Engineer: The binder covers a compact patch of its target, a DUF3303 domain-containing protein from Actinomycetes, possibly one domain of a longer chain. One side is a helix bearing both acidic and basic side chains, the other is an exposed strand, and loops lie between and beside them. The sequence is as follows. Target: MPLFMVIEHYVHGARVVYERFAAQGRMLPDGVSFIDSWIVDEPEPRTCYQLMRAPDREALDLWISRWSDVMDVECFPVIDSATAQSRRSPASAGDA
The binder is a nanobody, a single antibody domain that makes contact mainly through three loops, CDR1 to CDR3. Its residues are numbered straight along the chain, not by an antibody scheme. Starting binder: EVQLVESGGGLVQAGGSLRLSCVASGITLSPGLMAWYRQPPGNERDWVATIGIINTQYADSVKGRFTVSRDNAKNTLYLQMNSLEPEDTATYYCWDALNRIWGQGTLVTVSS

Structure prediction before any mutation:
Amino acid sequence: MPLFMVIEHYVHGARVVYERFAAQGRMLPDGVSFIDSWIVDEPEPRTCYQLMRAPDREALDLWISRWSDVMDVECFPVIDSATAQSRRSPASAGDA
Amino acid sequence: EVQLVESGGGLVQAGGSLRLSCVASGITLSPGLMAWYRQPPGNERDWVATIGIINTQYADSVKGRFTVSRDNAKNTLYLQMNSLEPEDTATYYCWDALNRIWGQGTLVTVSS
Repeated sequence: MPLFMVIEHYVHGARVVYERFAAQGRMLPDGVSFIDSWIVDEPEPRTCYQLMRAPDREALDLWISRWSDVMDVECFPVIDSATAQSRRSPASAGDA
Repeated sequence: EVQLVESGGGLVQAGGSLRLSCVASGITLSPGLMAWYRQPPGNERDWVATIGIINTQYADSVKGRFTVSRDNAKNTLYLQMNSLEPEDTATYYCWDALNRIWGQGTLVTVSS
């Protein structure tokens, strides 16, 4: 199942985001899962990098729609480094 | 009563341009997430572009050629499509995240 890096911009501040999270959790729809997240280390939390799993962008957009009033969200598909190296190395397949 | 209606599709030669419109009725477009998707003939629906509160995003296949924008005075979302390629042939749909509604679609055909 595809991985997406999600960048959350707290355009109205972190408080409204954290309050919704405390009250309602992540509100993940079926087929969408949270893996981990990282907040940029600055005095006021403004940017979160979040790794998620979803079948496609449309499924992820359903989740995003539950948050898009309190944050702007960018996202893009990602792969791990091992997978990226495998795709780039036809010579690796020839070595077998 | 609440609906999104796409228009502006049609037949265009490769290298040409089209501007799609998505007009909302029964609601006012708000500063929230709206998106364009497309469904090529015989294929699944693919994401094209998203406009949020301050950011826009594009699928890799359309970056630099397509621009999403909105005009609140006209209650309209736009997709400007330049340098069109035959692979852009699809039915284009707009989507409004807040109300979770889809438009009916507008067909774009790009001929060589």
What holds the two together at the outset?

Analyst: First, a caution: the structures and the binding outcomes we discuss are all computed, and none has been measured. In the starting model, binder CDR2 runs along the target strand. I53, I54 and N55 all hydrogen-bond to target D72 through their backbones, and Q57 reaches E74 and C75. CDR3 meets the helix, with W95 against D61 and S65 and A97 against S65. L33 in CDR1 touches I64 and S68. From the framework, R45 forms a salt bridge with E58 and Y37 hydrogen-bonds to D61.

Engineer: Take the first variant, with two substitutions: L to F at position 33 in CDR1 and I to M at position 54 in CDR2. How does it compare with the starting design, our first incumbent?

Analyst: The pair is predicted to be neutral, so the incumbent stays. F33 keeps the contacts with I64 and S68 and adds D61. M54 still touches V11 and keeps its backbone hydrogen bond to D72, but no longer rests against D72, and neighbouring N55 loses a side-chain hydrogen bond there. Small gains and losses may simply offset each other.

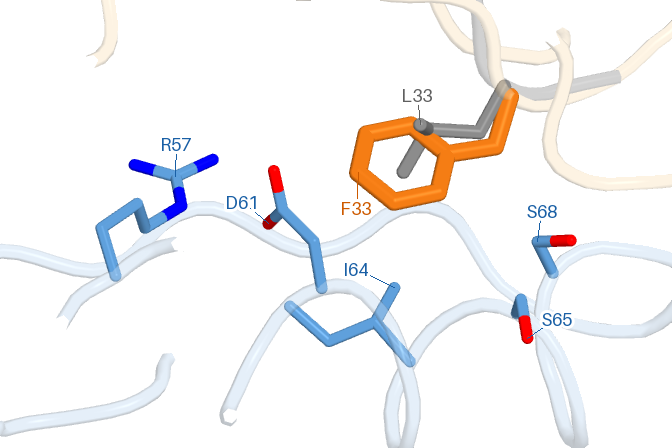
Close-up of L to F at position 33, with the old side chain in gray, the new one in orange and target residues, including D61, I64 and S68, in blue. Here and below, any dashes link polar atoms that lie close in one sampled model; the text counts only contacts that most of the models share.

Engineer: Now I to R at position 53 in CDR2, together with A to L at position 97 in CDR3. Residue 53 sits over D72, and residue 97 faces the helix. What happens?

Analyst: This variant is predicted to bind better, and it becomes the incumbent. R53 keeps the backbone hydrogen bond to D72 and adds a salt bridge to it, plus contact with V11 and a hydrogen bond to the backbone of S68. L97 extends A97's contact with S65 to D61 and I64. Opposite charges at 53 and a larger greasy side chain at 97 both plausibly help, but this variant can't divide the credit.

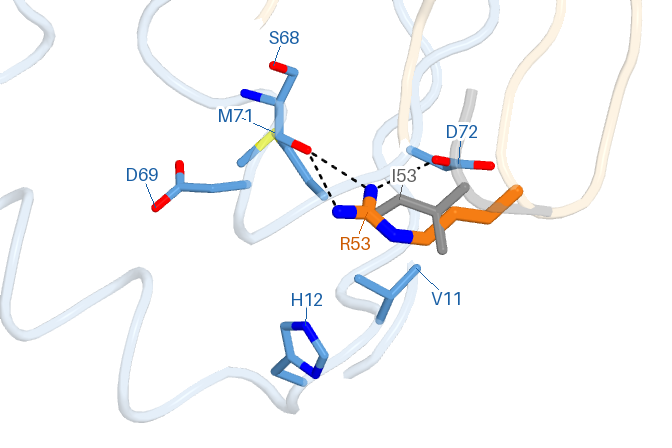
Close-up of I to R at position 53, with target residues including V11, S68 and D72.

Engineer: With R53 and L97 in place, consider N to F at position 55, further along CDR2. N55 now hydrogen-bonds to E74 on the strand. What does phenylalanine do?

Analyst: A predicted gain, and F55 is carried forward. It gives up the hydrogen bond to E74 but lies across D72, V73 and E74. The likely reason is size: the broad aromatic ring covers more of the strand than asparagine can.

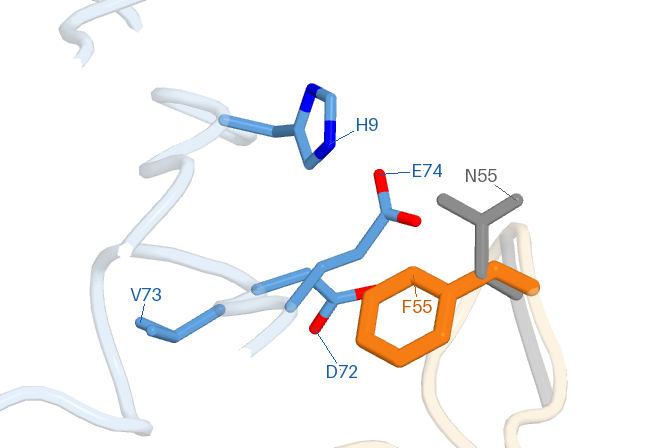
Close-up of N to F at position 55, with target residues H9, D72, V73 and E74.

Engineer: Back to position 53, then: R to Q. Glutamine is also long and polar, but uncharged. Does it serve as well?

Analyst: It is predicted to bind worse, so R53 stays. Q53 keeps the backbone hydrogen bond to D72 and still touches that residue, but the salt bridge and the contact with V11 are gone. The missing positive charge opposite an aspartate is the probable cause.

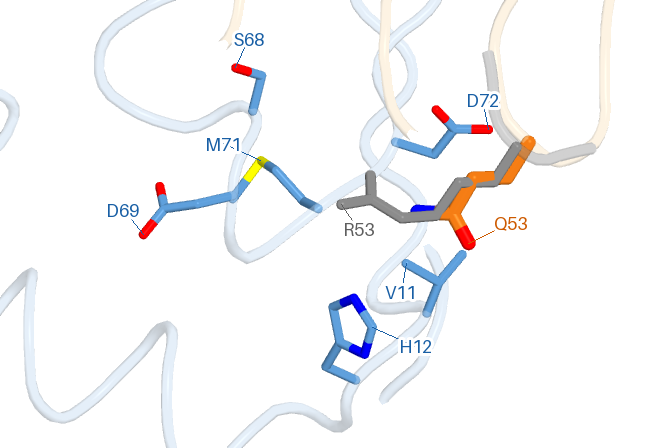
Close-up of R to Q at position 53, with target residues including V11 and D72.

Engineer: And R to N at the same position, which is shorter still?

Analyst: Also predicted to be deleterious, and the incumbent holds. N53 does make a side-chain hydrogen bond to D72, alongside the backbone one, yet that doesn't make up for the arginine. With both neutral replacements falling short, charge looks important here, though each also loses the reach to V11.

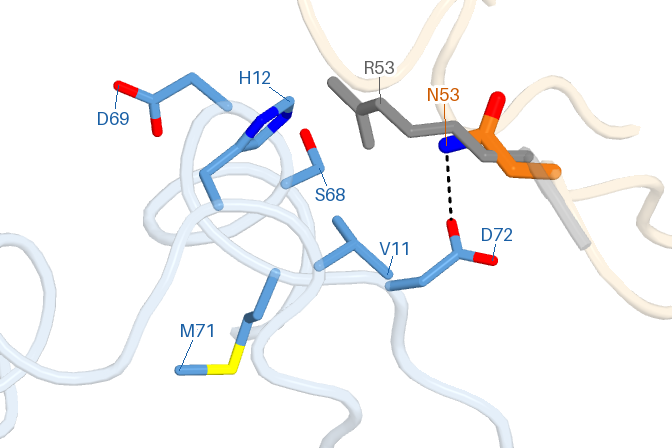
Close-up of R to N at position 53, with target residues including V11 and D72.

Engineer: Position 97 in CDR3 next: L to V. The leucine touches D61, I64 and S65 on the helix. Is a slightly smaller greasy side chain enough?

Analyst: No, this is a large predicted loss, and L97 stays. The model can't place the variant reliably on the target, so there are no new contacts to read. Valine offers less reach, but size alone is not a full explanation, since the starting design had the even smaller alanine here.

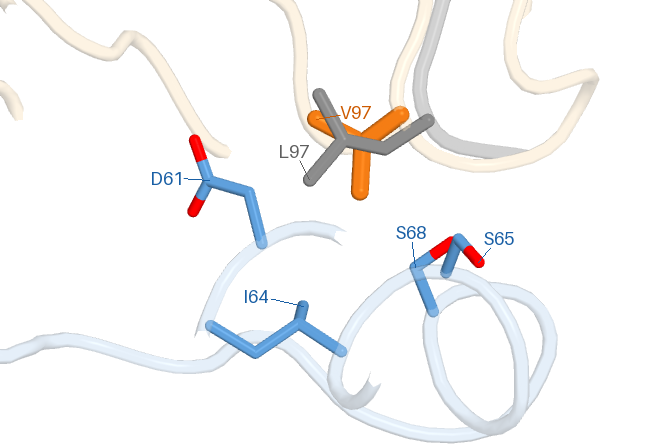
Close-up of L to V at position 97, with target residues D61, I64, S65 and S68.

Engineer: Position 52 in CDR2 holds a glycine that only just reaches D72. What about G to L?

Analyst: It is predicted to be strongly damaging, and the incumbent is unchanged. Again the model settles on no dependable placement. One inference is crowding: leucine puts a bulky side chain where there was none, close to the strand.

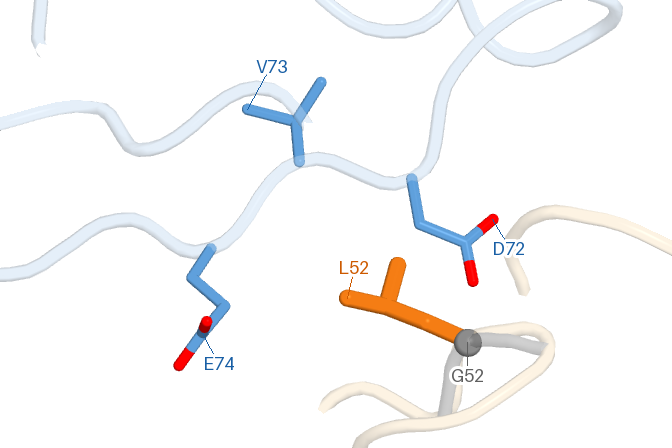
Close-up of G to L at position 52, with target residues D72, V73 and E74.

Engineer: Two CDR2 substitutions together: T to D at position 50, where threonine hydrogen-bonds to R57, and F to G at position 55, where the ring covers D72, V73 and E74.

Analyst: The variant is predicted to bind far more weakly, and neither change is kept. Its placement is unreliable too. Glycine has no side chain to cover the strand, which probably hurts, but the effect of D50 can't be separated from it.

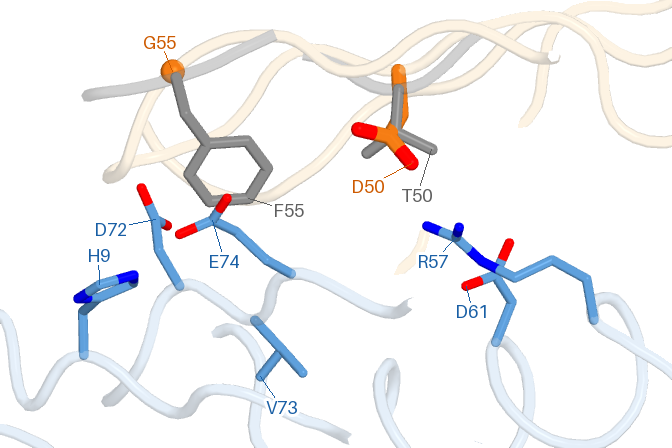
Close-up of F to G at position 55 and T to D at position 50, laid onto the earlier design's pose, with target residues including R57, D72 and E74.

Engineer: W to F at position 95 in CDR3 trades one aromatic for a smaller one. The tryptophan leans on D61 and L62. What changes?

Analyst: Very little: the substitution is predicted to be tolerated, with no gain to carry forward. F95 makes only slight contact with D61 and L62, and framework Y37 loses a hydrogen bond to the backbone of E58. Those losses would suggest a penalty, so the contacts don't explain the neutral result.

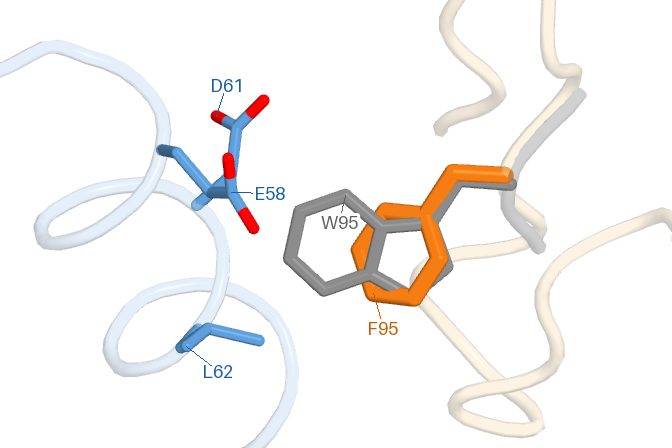
Close-up of W to F at position 95, with target residues E58, D61 and L62.

Engineer: Another pair: L to H at position 33 in CDR1, now near D72, and L to K at position 98 in CDR3, where leucine touches D69 and hydrogen-bonds to S68 through its backbone.

Analyst: Together they are predicted to be highly deleterious, so both leucines remain. H33 actually gains contacts, including a hydrogen bond to the backbone of V73. K98 loses its backbone hydrogen bond and keeps only faint contact with the loop. That weakening may contribute, but the pair leaves the blame open.

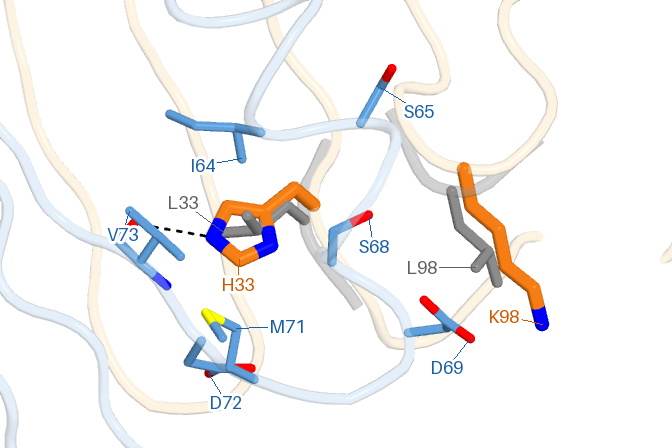
Close-up of L to H at position 33 and L to K at position 98, with target residues including S68, D69, D72 and V73.

Engineer: Return to position 52 with G to Q, which is long but polar, unlike leucine.

Analyst: A large predicted loss once more, and G52 stays. Q52 touches D72 and V73 and hydrogen-bonds to the backbone of V73, yet F55 loses its contact with V73 and L33 its contact with D72. Since long side chains of both kinds fail here, bulk is a likelier problem than polarity.

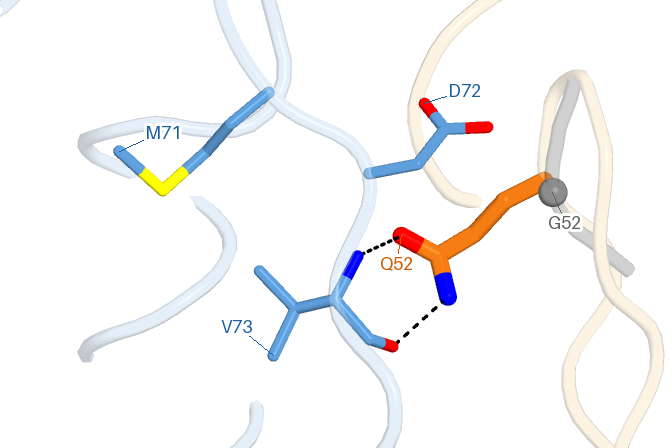
Close-up of G to Q at position 52, with target residues M71, D72 and V73.

Engineer: Position 98 alone, then: L to Y, an aromatic in place of the leucine beside S68 and D69.

Analyst: Predicted to be neutral, and the incumbent keeps its leucine. Y98 retains both the backbone hydrogen bond to S68 and the contact with D69, which fits the absence of any change.

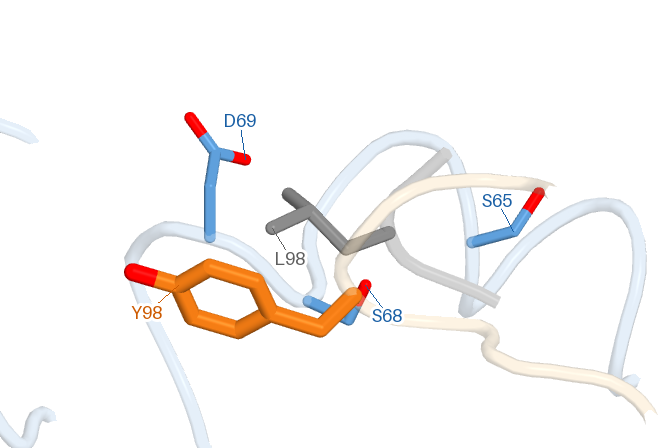
Close-up of L to Y at position 98, with target residues S65, S68 and D69.

Engineer: L to A at position 33 strips that CDR1 side chain down to a stub. It was touching D72. What does the model say?

Analyst: The substitution is predicted to be advantageous, and A33 joins the incumbent. Contact with D72 disappears, and the backbone hydrogen bond to S68 now comes from residue 33 instead of 98. The contacts don't clearly account for the gain; a smaller residue may let the loops settle better.

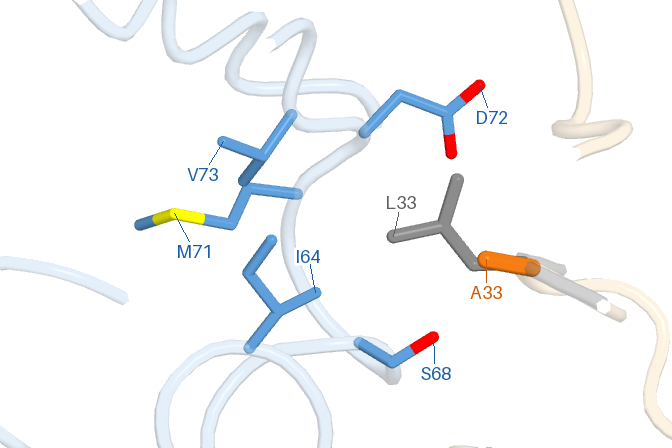
Close-up of L to A at position 33, with target residues including S68 and D72.

Engineer: On that background, I to L at position 54 in CDR2, near H9 and D72, comes with L to N at position 97.

Analyst: This variant is predicted to bind much worse, and the incumbent stands. L54 keeps H9 and its backbone hydrogen bond but no longer rests on D72. N97 gains hydrogen bonds to D61, S65 and S68, though a polar side chain has replaced the greasy one beside I64. That exchange may be costly, but the two substitutions aren't separated.

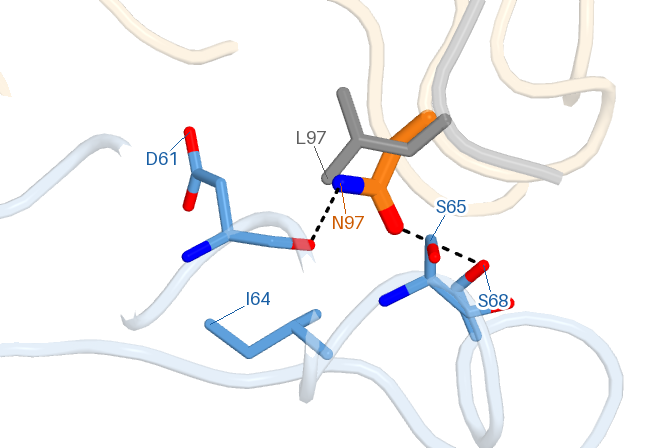
Close-up of L to N at position 97, with target residues D61, I64, S65 and S68.

Engineer: G to N at position 32 in CDR1, next to A33. The glycine only grazes S68.

Analyst: Strongly damaging, by prediction, and G32 is retained. N32 does rest against S68, but A33 loses its backbone hydrogen bond there and R53 loses the salt bridge with D72. The added side chain probably disturbs neighbours that matter more than the contact it makes.

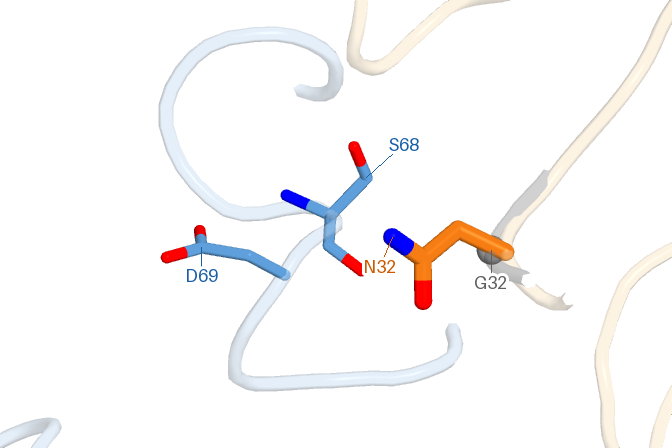
Close-up of G to N at position 32, with target residues S68 and D69.

Engineer: L to Y at position 98 again, this time with A33 present. Does the new background matter?

Analyst: Not noticeably: the variant is predicted to bind about as well as the incumbent, which stays. Leucine and tyrosine touch the same residues, S68 and D69.

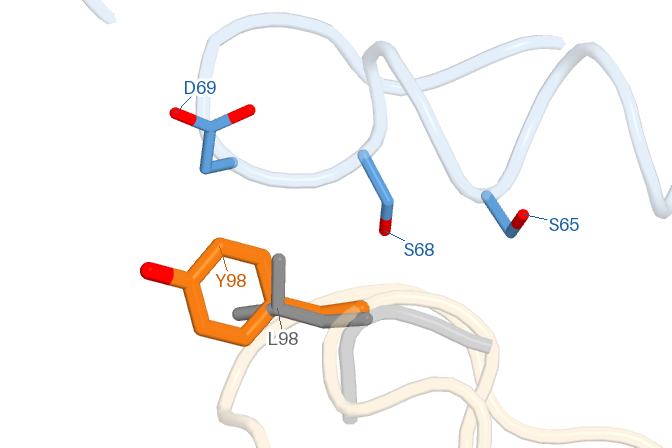
Close-up of L to Y at position 98 in the later background, with target residues S65, S68 and D69.

Engineer: Position 52 once more, G to A, the smallest side chain that can be added.

Analyst: A predicted gain, so A52 enters the incumbent. It rests against D72, where glycine had little contact. The likely reason is that alanine adds a little surface without the bulk of leucine or glutamine.

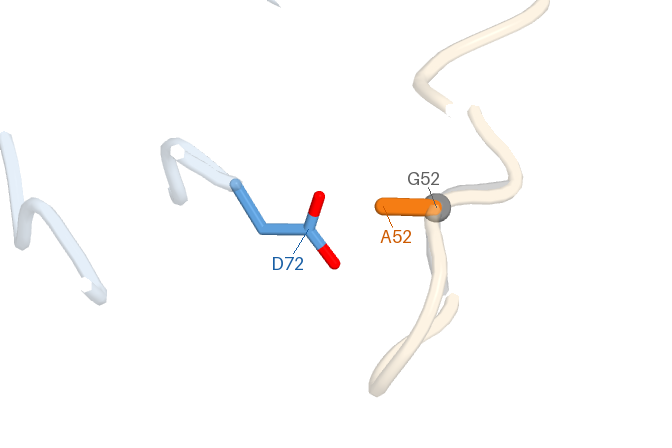
Close-up of G to A at position 52, with target residue D72.

Engineer: And A to R at position 33, together with L to A at position 97?

Analyst: Predicted to bind more weakly, so neither is adopted. R33 forms a salt bridge with D61 but also sits near R57, which carries the same charge. A97 keeps S65 and loses D61 and I64. Either change could be responsible.

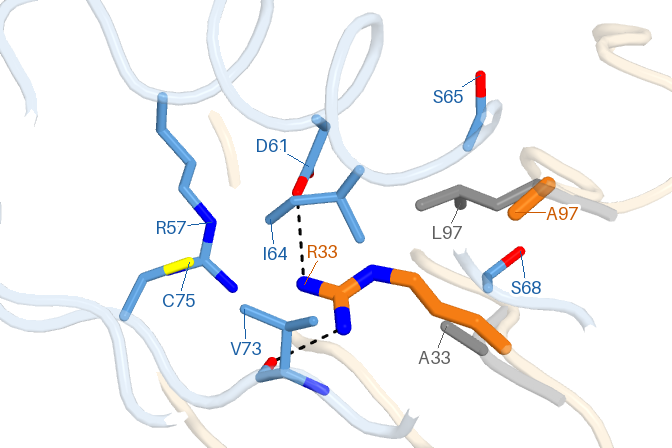
Close-up of A to R at position 33 and L to A at position 97, with target residues including R57, D61, I64 and S65.

Engineer: No other variants follow. Which design is best overall, and how does it compare with the start?

Analyst: The incumbent with A33, A52, R53, F55 and L97 is best, and it is predicted to bind far better than the starting design. Final binder: EVQLVESGGGLVQAGGSLRLSCVASGITLSPGAMAWYRQPPGNERDWVATIARIFTQYADSVKGRFTVSRDNAKNTLYLQMNSLEPEDTATYYCWDLLNRIWGQGTLVTVSS

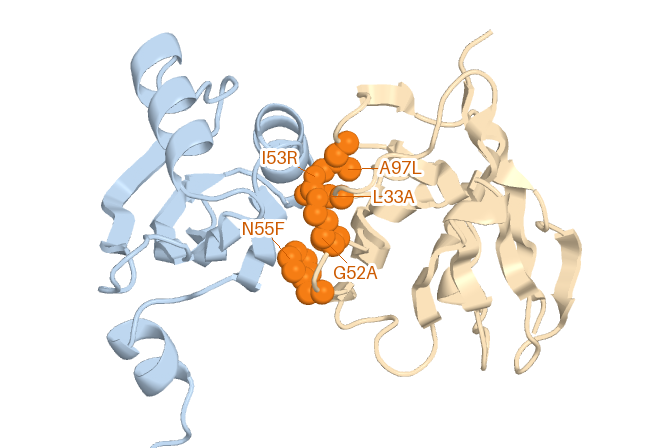
The whole final complex, with the target in pale blue, the binder in pale orange and the side chains that differ from the start as orange spheres.

Engineer: So what does this target want from a binder?

Analyst: The predictions favor a CDR2 that follows the strand closely. Position 53 wants a positive charge facing D72, since neutral Q and N both fall short. Position 55 favors a broad aromatic across D72, V73 and E74. Position 52 wants to be tiny: alanine helps, while leucine and glutamine are badly disfavored.

On the helix side, leucine suits position 97, against D61, I64 and S65. Valine alone is a large predicted loss; asparagine and alanine also fare worse, but alongside other changes. In CDR1, alanine is favored at 33, and adding a side chain at 32 is best avoided. Positions 95 and 98 are more forgiving, accepting F for W and Y for L, though lysine at 98 appears only in a failed pair.

The framework contacts, R45 with E58 and Y37 with D61, persist in the final model but were never varied, so their importance is untested. The broader lesson is that extra contacts alone don't predict a gain: Q52 and N32 both add some, and both are predicted to bind far worse.